Designing a minibinder against glycine cleavage system H protein

The target is the H protein of Acinetobacter baumannii, the lipoyl-bearing carrier of the glycine cleavage system. The site combines exposed hydrophobic side chains with many acidic ones, spread over strands, loops and short helices.

Target sequence: MNHPSELKYARTHEWVKIEGDLVITGITDHAQDELGDLVYVETPEVGSQVTAGEQAGVVESVKTASDIHAPVSGTVVEVNTDLEDDPDFVNEDPYGKGWIYKIKPDNIADVEKLLTNAEYEAGL

Starting minibinder, 67 residues: DEELRRRIAVMMRYMSRGRFFRKQKRRARILLERLRDADPRERARYIRLLRYIVDRFERRVRRERRQ

A model of the two together, with the target as the first chain:
Amino acid sequence: MNHPSELKYARTHEWVKIEGDLVITGITDHAQDELGDLVYVETPEVGSQVTAGEQAGVVESVKTASDIHAPVSGTVVEVNTDLEDDPDFVNEDPYGKGWIYKIKPDNIADVEKLLTNAEYEAGL
Amino acid sequence: DEELRRRIAVMMRYMSRGRFFRKQKRRARILLERLRDADPRERARYIRLLRYIVDRFERRVRRERRQ
Repeated sequence: MNHPSELKYARTHEWVKIEGDLVITGITDHAQDELGDLVYVETPEVGSQVTAGEQAGVVESVKTASDIHAPVSGTVVEVNTDLEDDPDFVNEDPYGKGWIYKIKPDNIADVEKLLTNAEYEAGL
Repeated sequence: DEELRRRIAVMMRYMSRGRFFRKQKRRARILLERLRDADPRERARYIRLLRYIVDRFERRVRRERRQ
């Protein structure tokens, strides 16, 4: 399992990368491995508000569906439209091509409240 | 659903070596197998995923024909 130390993590298996004043988020390497090959990714709508800890989207494999929770509150500013045709980017490159959406956070300092990679891995 | 079954059959016969096409066929094969024993909620979900897969496949085929 690969959980980069430069990222932050939610207990519900989302990762966070800061890019300027934005948060980029997707699901962790652990989560994609547990789900298996994804068939469908439902992203939030650009312009919508998301609330930390609440559902923002869905990932579906052949076997199961799982909610994606927002790691921080804010406004959705971009979604990864490549996942419409190629949801398996989430499996192959969860922290790169597998990014799911970007948030303009209400308060960027909320990212520091999230888990380190060590804390996240400890709870698996 | 007769329309979906025909579209899946066309997809399964589509001759392509591309990774994208092979993956859609594999996913559809697995879902069709699961449908045999599916309860009503599972069945509805698998049919929805099959429809999503075939829609995606057809979009890619149309895009490649325009090239």

On the target, Val39, Tyr40 and Glu60 lie in strands, Asp37 and Val62 lie in loops, and a largely helical, acidic stretch runs from Glu84 to Glu92. The binder faces them with its arginine-rich second and third helices. All structures and effects on binding described here come from computation, not measurement. Each round makes substitutions in the reference, the best design so far, and is compared with it.

1. Phe20→Tyr/Arg27→Met/Arg45→Ser/Arg60→Asp is predicted to be deleterious, and the starting design remains the reference. Binder Arg27, Arg45 and Arg60 originally form salt bridges with target Asp88, Glu60 and Asp86, respectively, while Phe20 only grazes the surface. The variant cannot be placed reliably on the target, so its contacts are unknown. Removing so much positive charge probably suits an acidic site poorly, but no single substitution can be blamed.

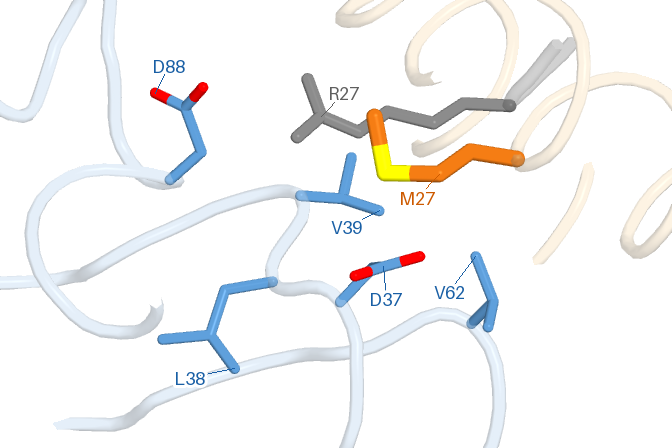
Arg27→Met, with the old side chain in gray, the new one in orange, and target residues including Asp37, Val39 and Asp88 in blue. Dashes in these pictures mark polar contacts in a single prediction; a bond that most other predictions lack is treated as absent in the text.

2. Tyr46→Phe gives higher predicted affinity and becomes the reference. This helix 3 residue makes only marginal contact with target Val62, with or without its hydroxyl group. The contacts do not explain the gain.

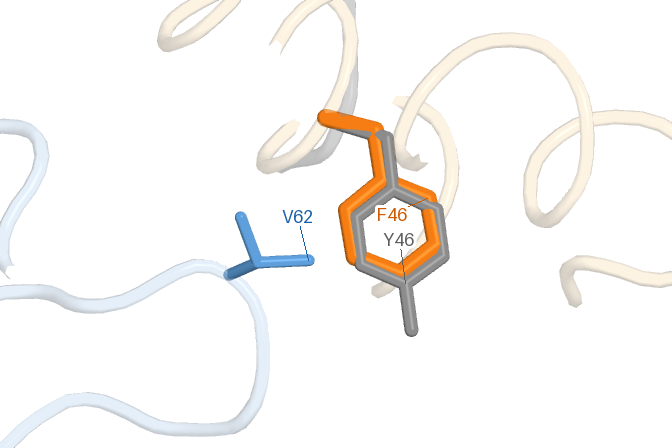
Tyr46→Phe beside target Val62.

3. Lys23→Arg/Arg27→Leu, in helix 2, is predicted to be beneficial, and both are carried forward. Arg23 keeps the lysine's salt bridge to target Asp88, gives up that to Glu92, and adds a hydrogen bond to the backbone of target Leu38. Leu27 rests against target Asp37, where the arginine paired with Asp37 and Asp88. The broader hydrogen-bonding reach of a guanidinium at 23 may help, as may a less crowded set of positive charges, but the effects are not separated.

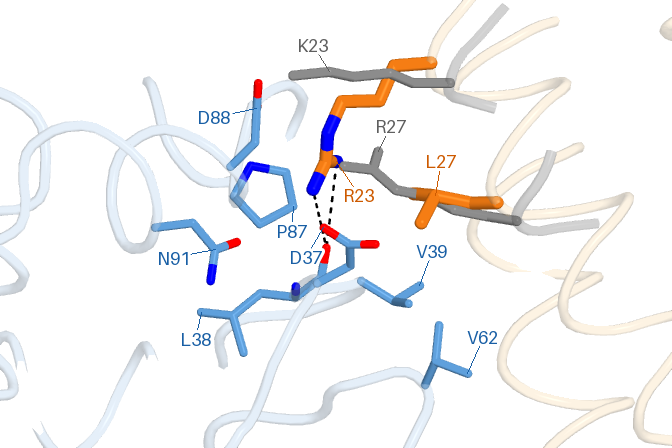
Lys23→Arg/Arg27→Leu with target residues including Asp37, Leu38, Val39 and Asp88.

4. Ile53→Val is predicted to be neutral, so the reference keeps isoleucine. Shortening this helix 3 side chain by one carbon reduces its packing against target Val39 to a light touch. The interface appears to tolerate a little slack here.

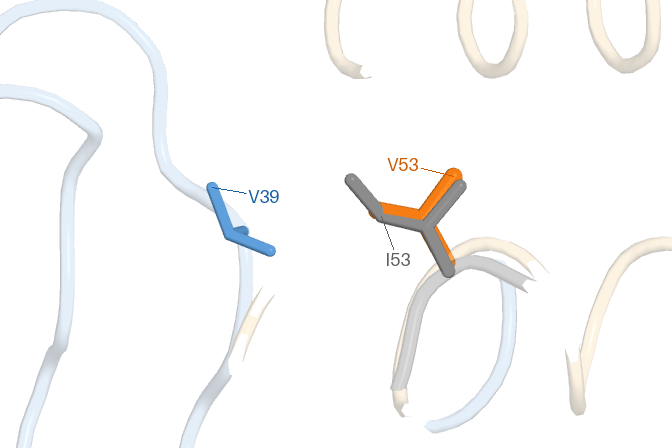
Ile53→Val beside target Val39.

5. With Arg23→Lys, predicted affinity is essentially unchanged, and Arg23 stays. The lysine loses the arginine's contacts with target Leu38 and Asp88 and forms a salt bridge with Asp37 instead. Either cation seems able to find an acidic partner. Because this reversal costs little, it points to Leu27 as the likelier source of the gain in round 3.

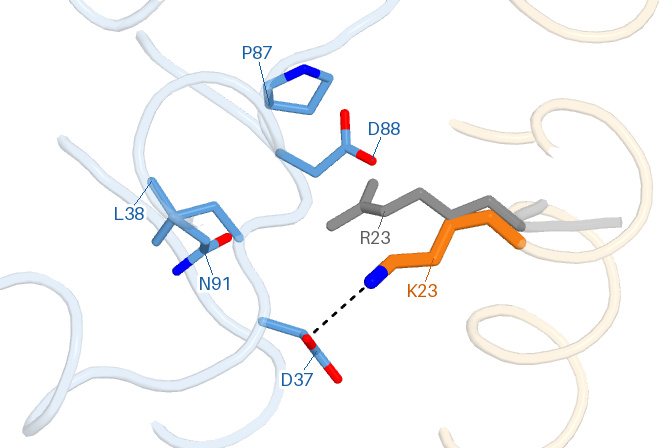
Arg23→Lys near target Asp37, Leu38 and Asp88.

6. Lys25→Ala/Ile30→Glu/Leu31→Ile/Tyr52→Leu is predicted to be slightly beneficial, and the whole set enters the reference. In helix 2, Ile31 packs against target Val62, which the leucine only brushed. Glu30 retains contact with Val62 but brings a negative charge near target Asp37. In helix 3, Leu52 takes over the tyrosine's contact with target Tyr40. Position 25 has no lasting contact in either form. The small net gain could conceal a mixture of helpful and harmful changes.

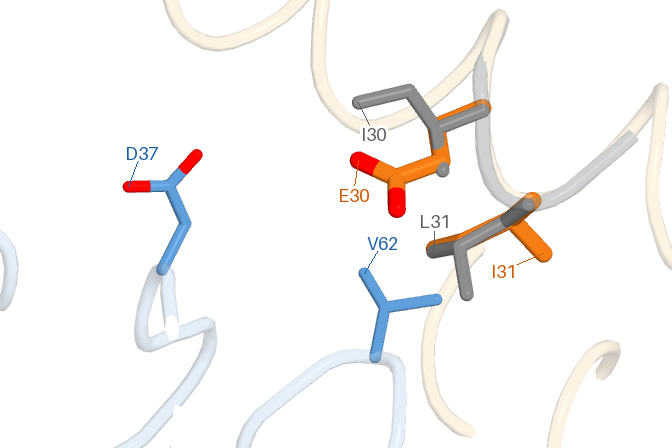
Ile30→Glu/Leu31→Ile with target Asp37 and Val62.

7. Arg56→Phe makes predicted affinity far lower and is discarded. From helix 3, Arg56 donates hydrogen bonds to the backbone of target Val39 and Glu84 while lying against Asp85 and Pro87. Phenylalanine packs against Glu84 and Pro87, but its ring has no donor for backbone carbonyls. Binder Arg19 also loses its salt bridges to target Asp88 and Glu92. Arg56 probably anchors the binder by spanning the strand and the acidic stretch.

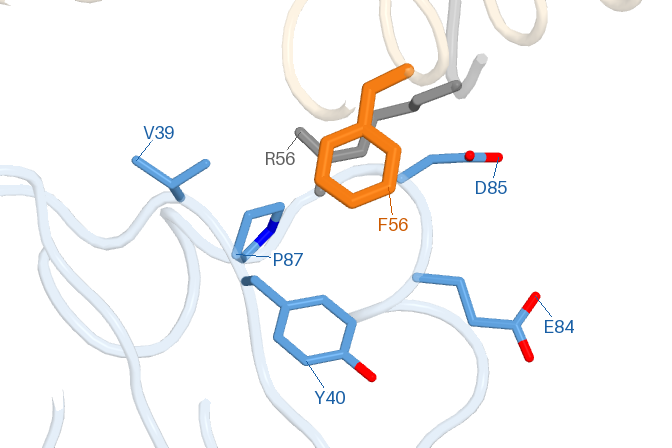
Arg56→Phe among target Val39, Tyr40, Glu84, Asp85 and Pro87.

8. Arg19→Pro/Arg65→Leu is predicted to be neutral and is not adopted. Proline in helix 2 removes the salt bridges to target Asp88 and Glu92, and position 65 has no persistent target contact before or after. New contacts may compensate, as binder Arg23 reaches the backbone of target Asp85 and binder Arg60 pairs with target Asp86. A salt bridge can appear in a model without being necessary.

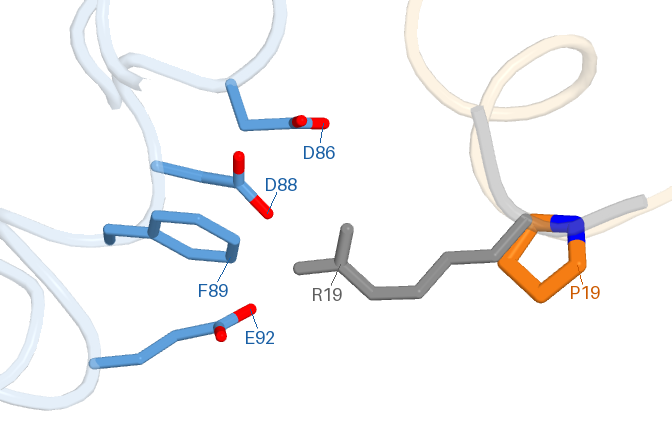
Arg19→Pro near target Asp86, Asp88, Phe89 and Glu92.

9. For Ala9→Glu/Arg56→Ile, predicted affinity is lower, and the reference stands. Position 9, in helix 1, does not engage the target with either side chain. Ile56 still lies against target Asp85 and Pro87 but cannot make the arginine's backbone hydrogen bonds. Together with round 7, this suggests that packing alone is insufficient at 56, although Glu9 may also contribute.

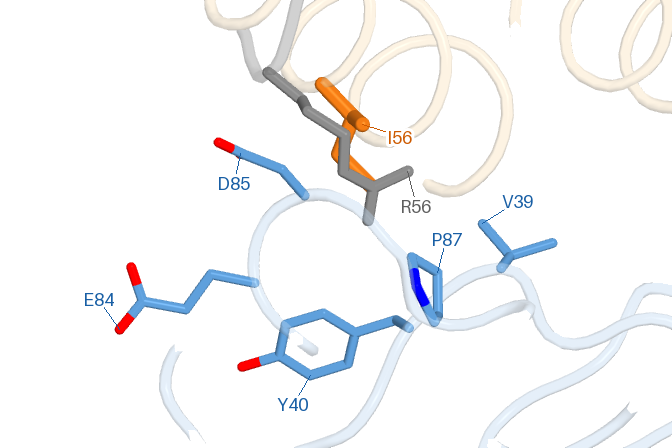
Arg56→Ile among target Val39, Glu84, Asp85 and Pro87.

10. Asp37→Gly/Phe46→Tyr/Ile53→Val/Arg56→Ile is predicted to be strongly deleterious, and none of it is kept. Ile56 again lacks the hydrogen bonds to target Val39 and Glu84. Val53 maintains packing with Val39, Tyr46 only skims target Val62, and the binder's own position 37 has no stable target contact. The drop exceeds that in round 9, perhaps because Tyr46 undoes an earlier gain or because glycine loosens helix 2.

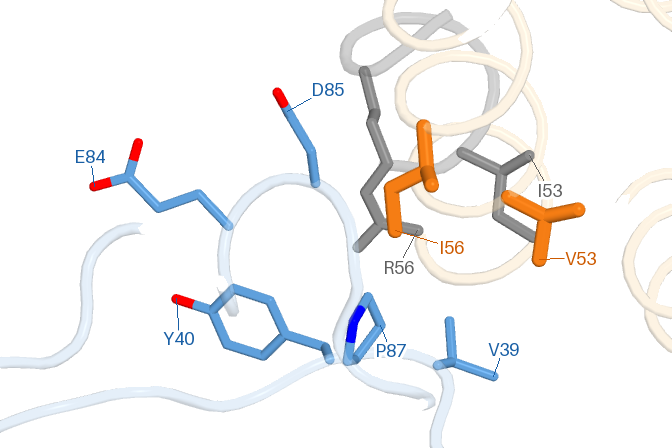
Arg56→Ile/Ile53→Val with target Val39, Tyr40, Glu84, Asp85 and Pro87.

11. Ile31→Leu leaves predicted affinity about the same, and Ile31 is retained. Here both isomers pack against target Val62, so hydrophobic character seems to matter more than where the side chain branches. This weakens the case for Ile31 as the cause of the gain in round 6.

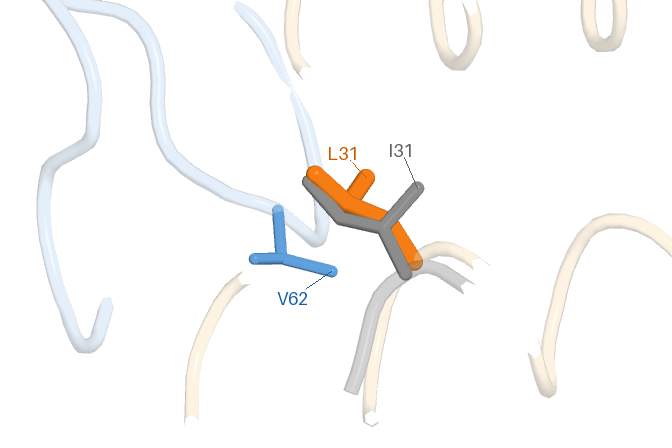
Ile31→Leu beside target Val62.

12. Arg19→Pro/Phe46→Tyr/Asp55→Glu/Arg56→Ile has much lower predicted affinity and is set aside. Pro19 gives up the salt bridges to target Asp88 and Glu92, and Ile56 keeps only its packing against target Asp85. Position 46 stays at the fringe of target Val62, and position 55 holds no steady contact. The pairing of Tyr46 with Ile56, shared with round 10, is a plausible cause of both large losses, though it is never tested alone.

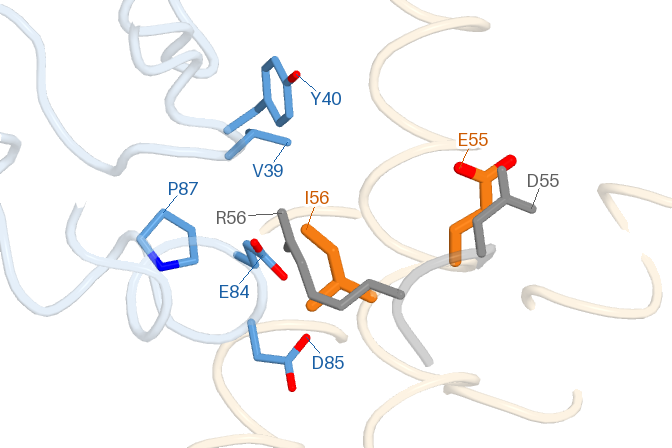
Arg56→Ile/Asp55→Glu with target Val39, Glu84, Asp85 and Pro87.

13. Arg45→Trp is predicted to be deleterious, so arginine stays at this helix 3 position. Arg45 forms a salt bridge with target Glu60 and hydrogen bonds with the backbone of Ser61 and Val62. Tryptophan instead lies along target Lys63, Thr64 and Ala65. As at position 56, a large hydrophobic surface seems a poor exchange for well-placed polar bonds.

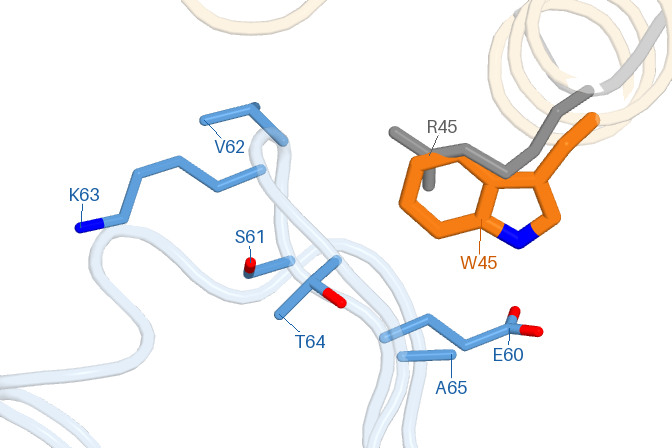
Arg45→Trp along the target segment from Glu60 to Ala65.

14. Arg23→Lys, now made in the reference from round 6, is predicted to be neutral and is not kept. Lysine still touches target Asp88, but moves its salt bridge to Asp37 and loses the hydrogen bond to target Leu38. The agreement with round 5 suggests that this backbone bond is dispensable.

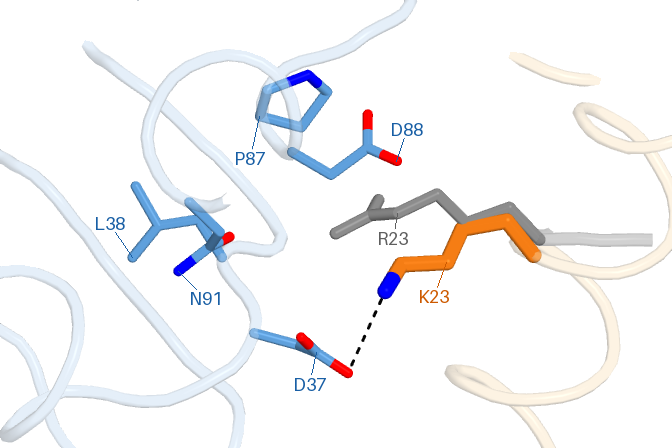
Arg23→Lys with target Asp37, Leu38, Pro87, Asp88 and Asn91.

15. Glu30→Leu yields slightly higher predicted affinity and becomes the reference. Leucine preserves the packing against target Val62 while removing the carboxylate near target Asp37. Relief of charge repulsion is the likely reason, along with a better nonpolar match to the valine. Glu30 may therefore have been a small liability carried along in round 6.

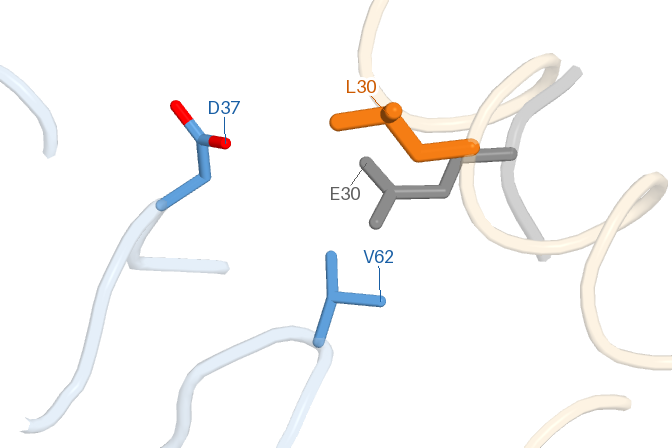
Glu30→Leu with target Asp37 and Val62.

16. Ile31→Leu/Arg34→Glu is predicted to be slightly deleterious, leaving the reference unchanged. Leu31 still packs against target Val62. Further along helix 2, Arg34 lightly touches target Val62 and Lys63, whereas glutamate grazes only Val62. Since Ile31→Leu alone is neutral in round 11, suspicion falls on the charge reversal, which could weaken the overall attraction to an acidic target.

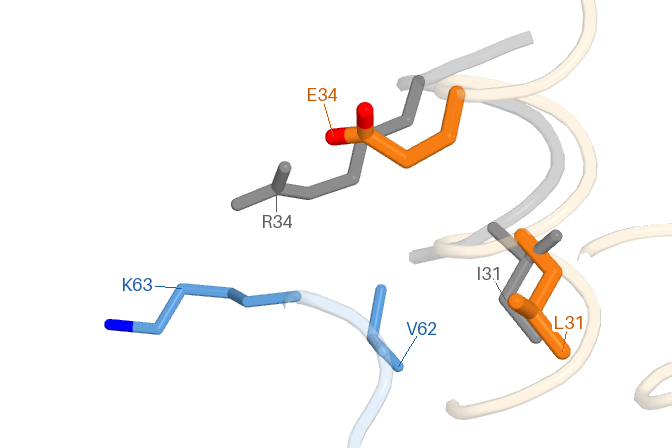
Ile31→Leu/Arg34→Glu near target Val62 and Lys63.

17. With Leu52→Glu/Arg56→Ile, predicted affinity is lower, and neither substitution is adopted. Glu52 keeps the contact with target Tyr40 and also reaches Val39, placing a charge against a hydrophobic patch. Ile56 makes only glancing contacts. Binder Arg59 picks up a hydrogen bond to the backbone of target Glu84, apparently without making up the loss. The missing Arg56 is the probable cause, and the effect of Glu52 remains unresolved.

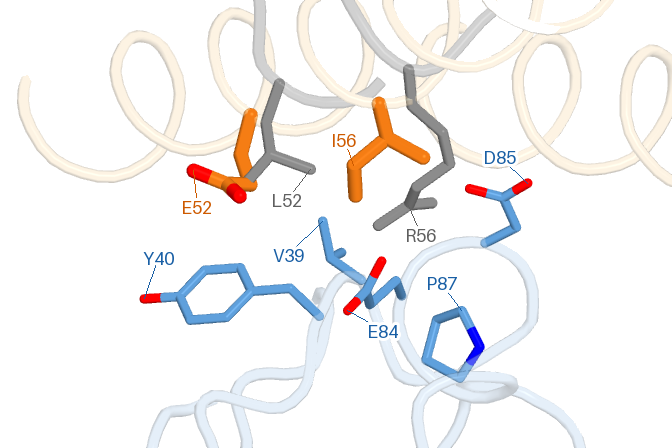
Arg56→Ile/Leu52→Glu with target Val39, Tyr40, Glu84 and Asp85.

The best design is the reference from round 15, whose predicted affinity is far higher than that of the start and whose interface is modelled with confidence. It carries Lys23→Arg/Lys25→Ala/Arg27→Leu/Ile30→Leu/Leu31→Ile/Tyr46→Phe/Tyr52→Leu.

Final sequence: DEELRRRIAVMMRYMSRGRFFRRQARLARLILERLRDADPRERARFIRLLRLIVDRFERRVRRERRQ

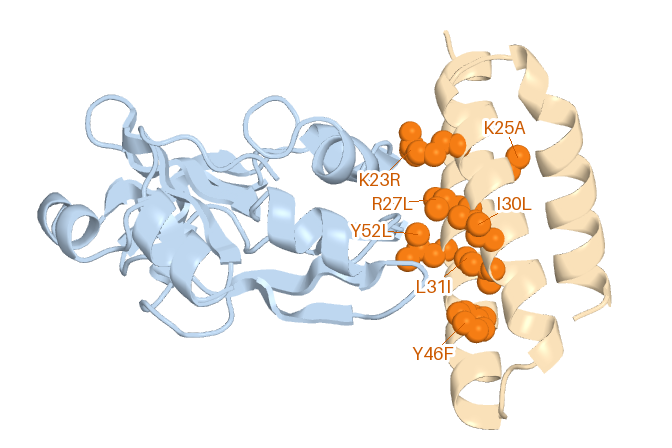
The final complex, with the target in pale blue, the binder in pale orange, and side chains that differ from the start as orange spheres.

Against this target, the predictions favor a binder with hydrophobic packing flanked by arginines that reach the target's backbone. Binder Arg56, bonded to target Val39 and Glu84, is the clearest requirement, followed by Arg45 at target Glu60, Ser61 and Val62. Aliphatic side chains supply the packing: binder Leu27, Leu49 and Ile53 against target Val39, Leu52 against Tyr40, and Leu30 and Ile31 against Val62. Leucine at 31 and valine at 53 are tolerated. Phenylalanine is preferred to tyrosine at 46, for reasons the contacts do not reveal.

Around this center, the favored design meets the target's acids with positive charge. Binder position 23 accepts lysine or arginine, and Arg19 appears replaceable. Arg26, Arg48, Arg60 and Arg63 also form salt bridges, though none is tested alone. The predictions argue against hydrophobic replacements for Arg56 or Arg45, against stripping several interface arginines at once and, more mildly, against acidic side chains at binder position 30 and probably 34.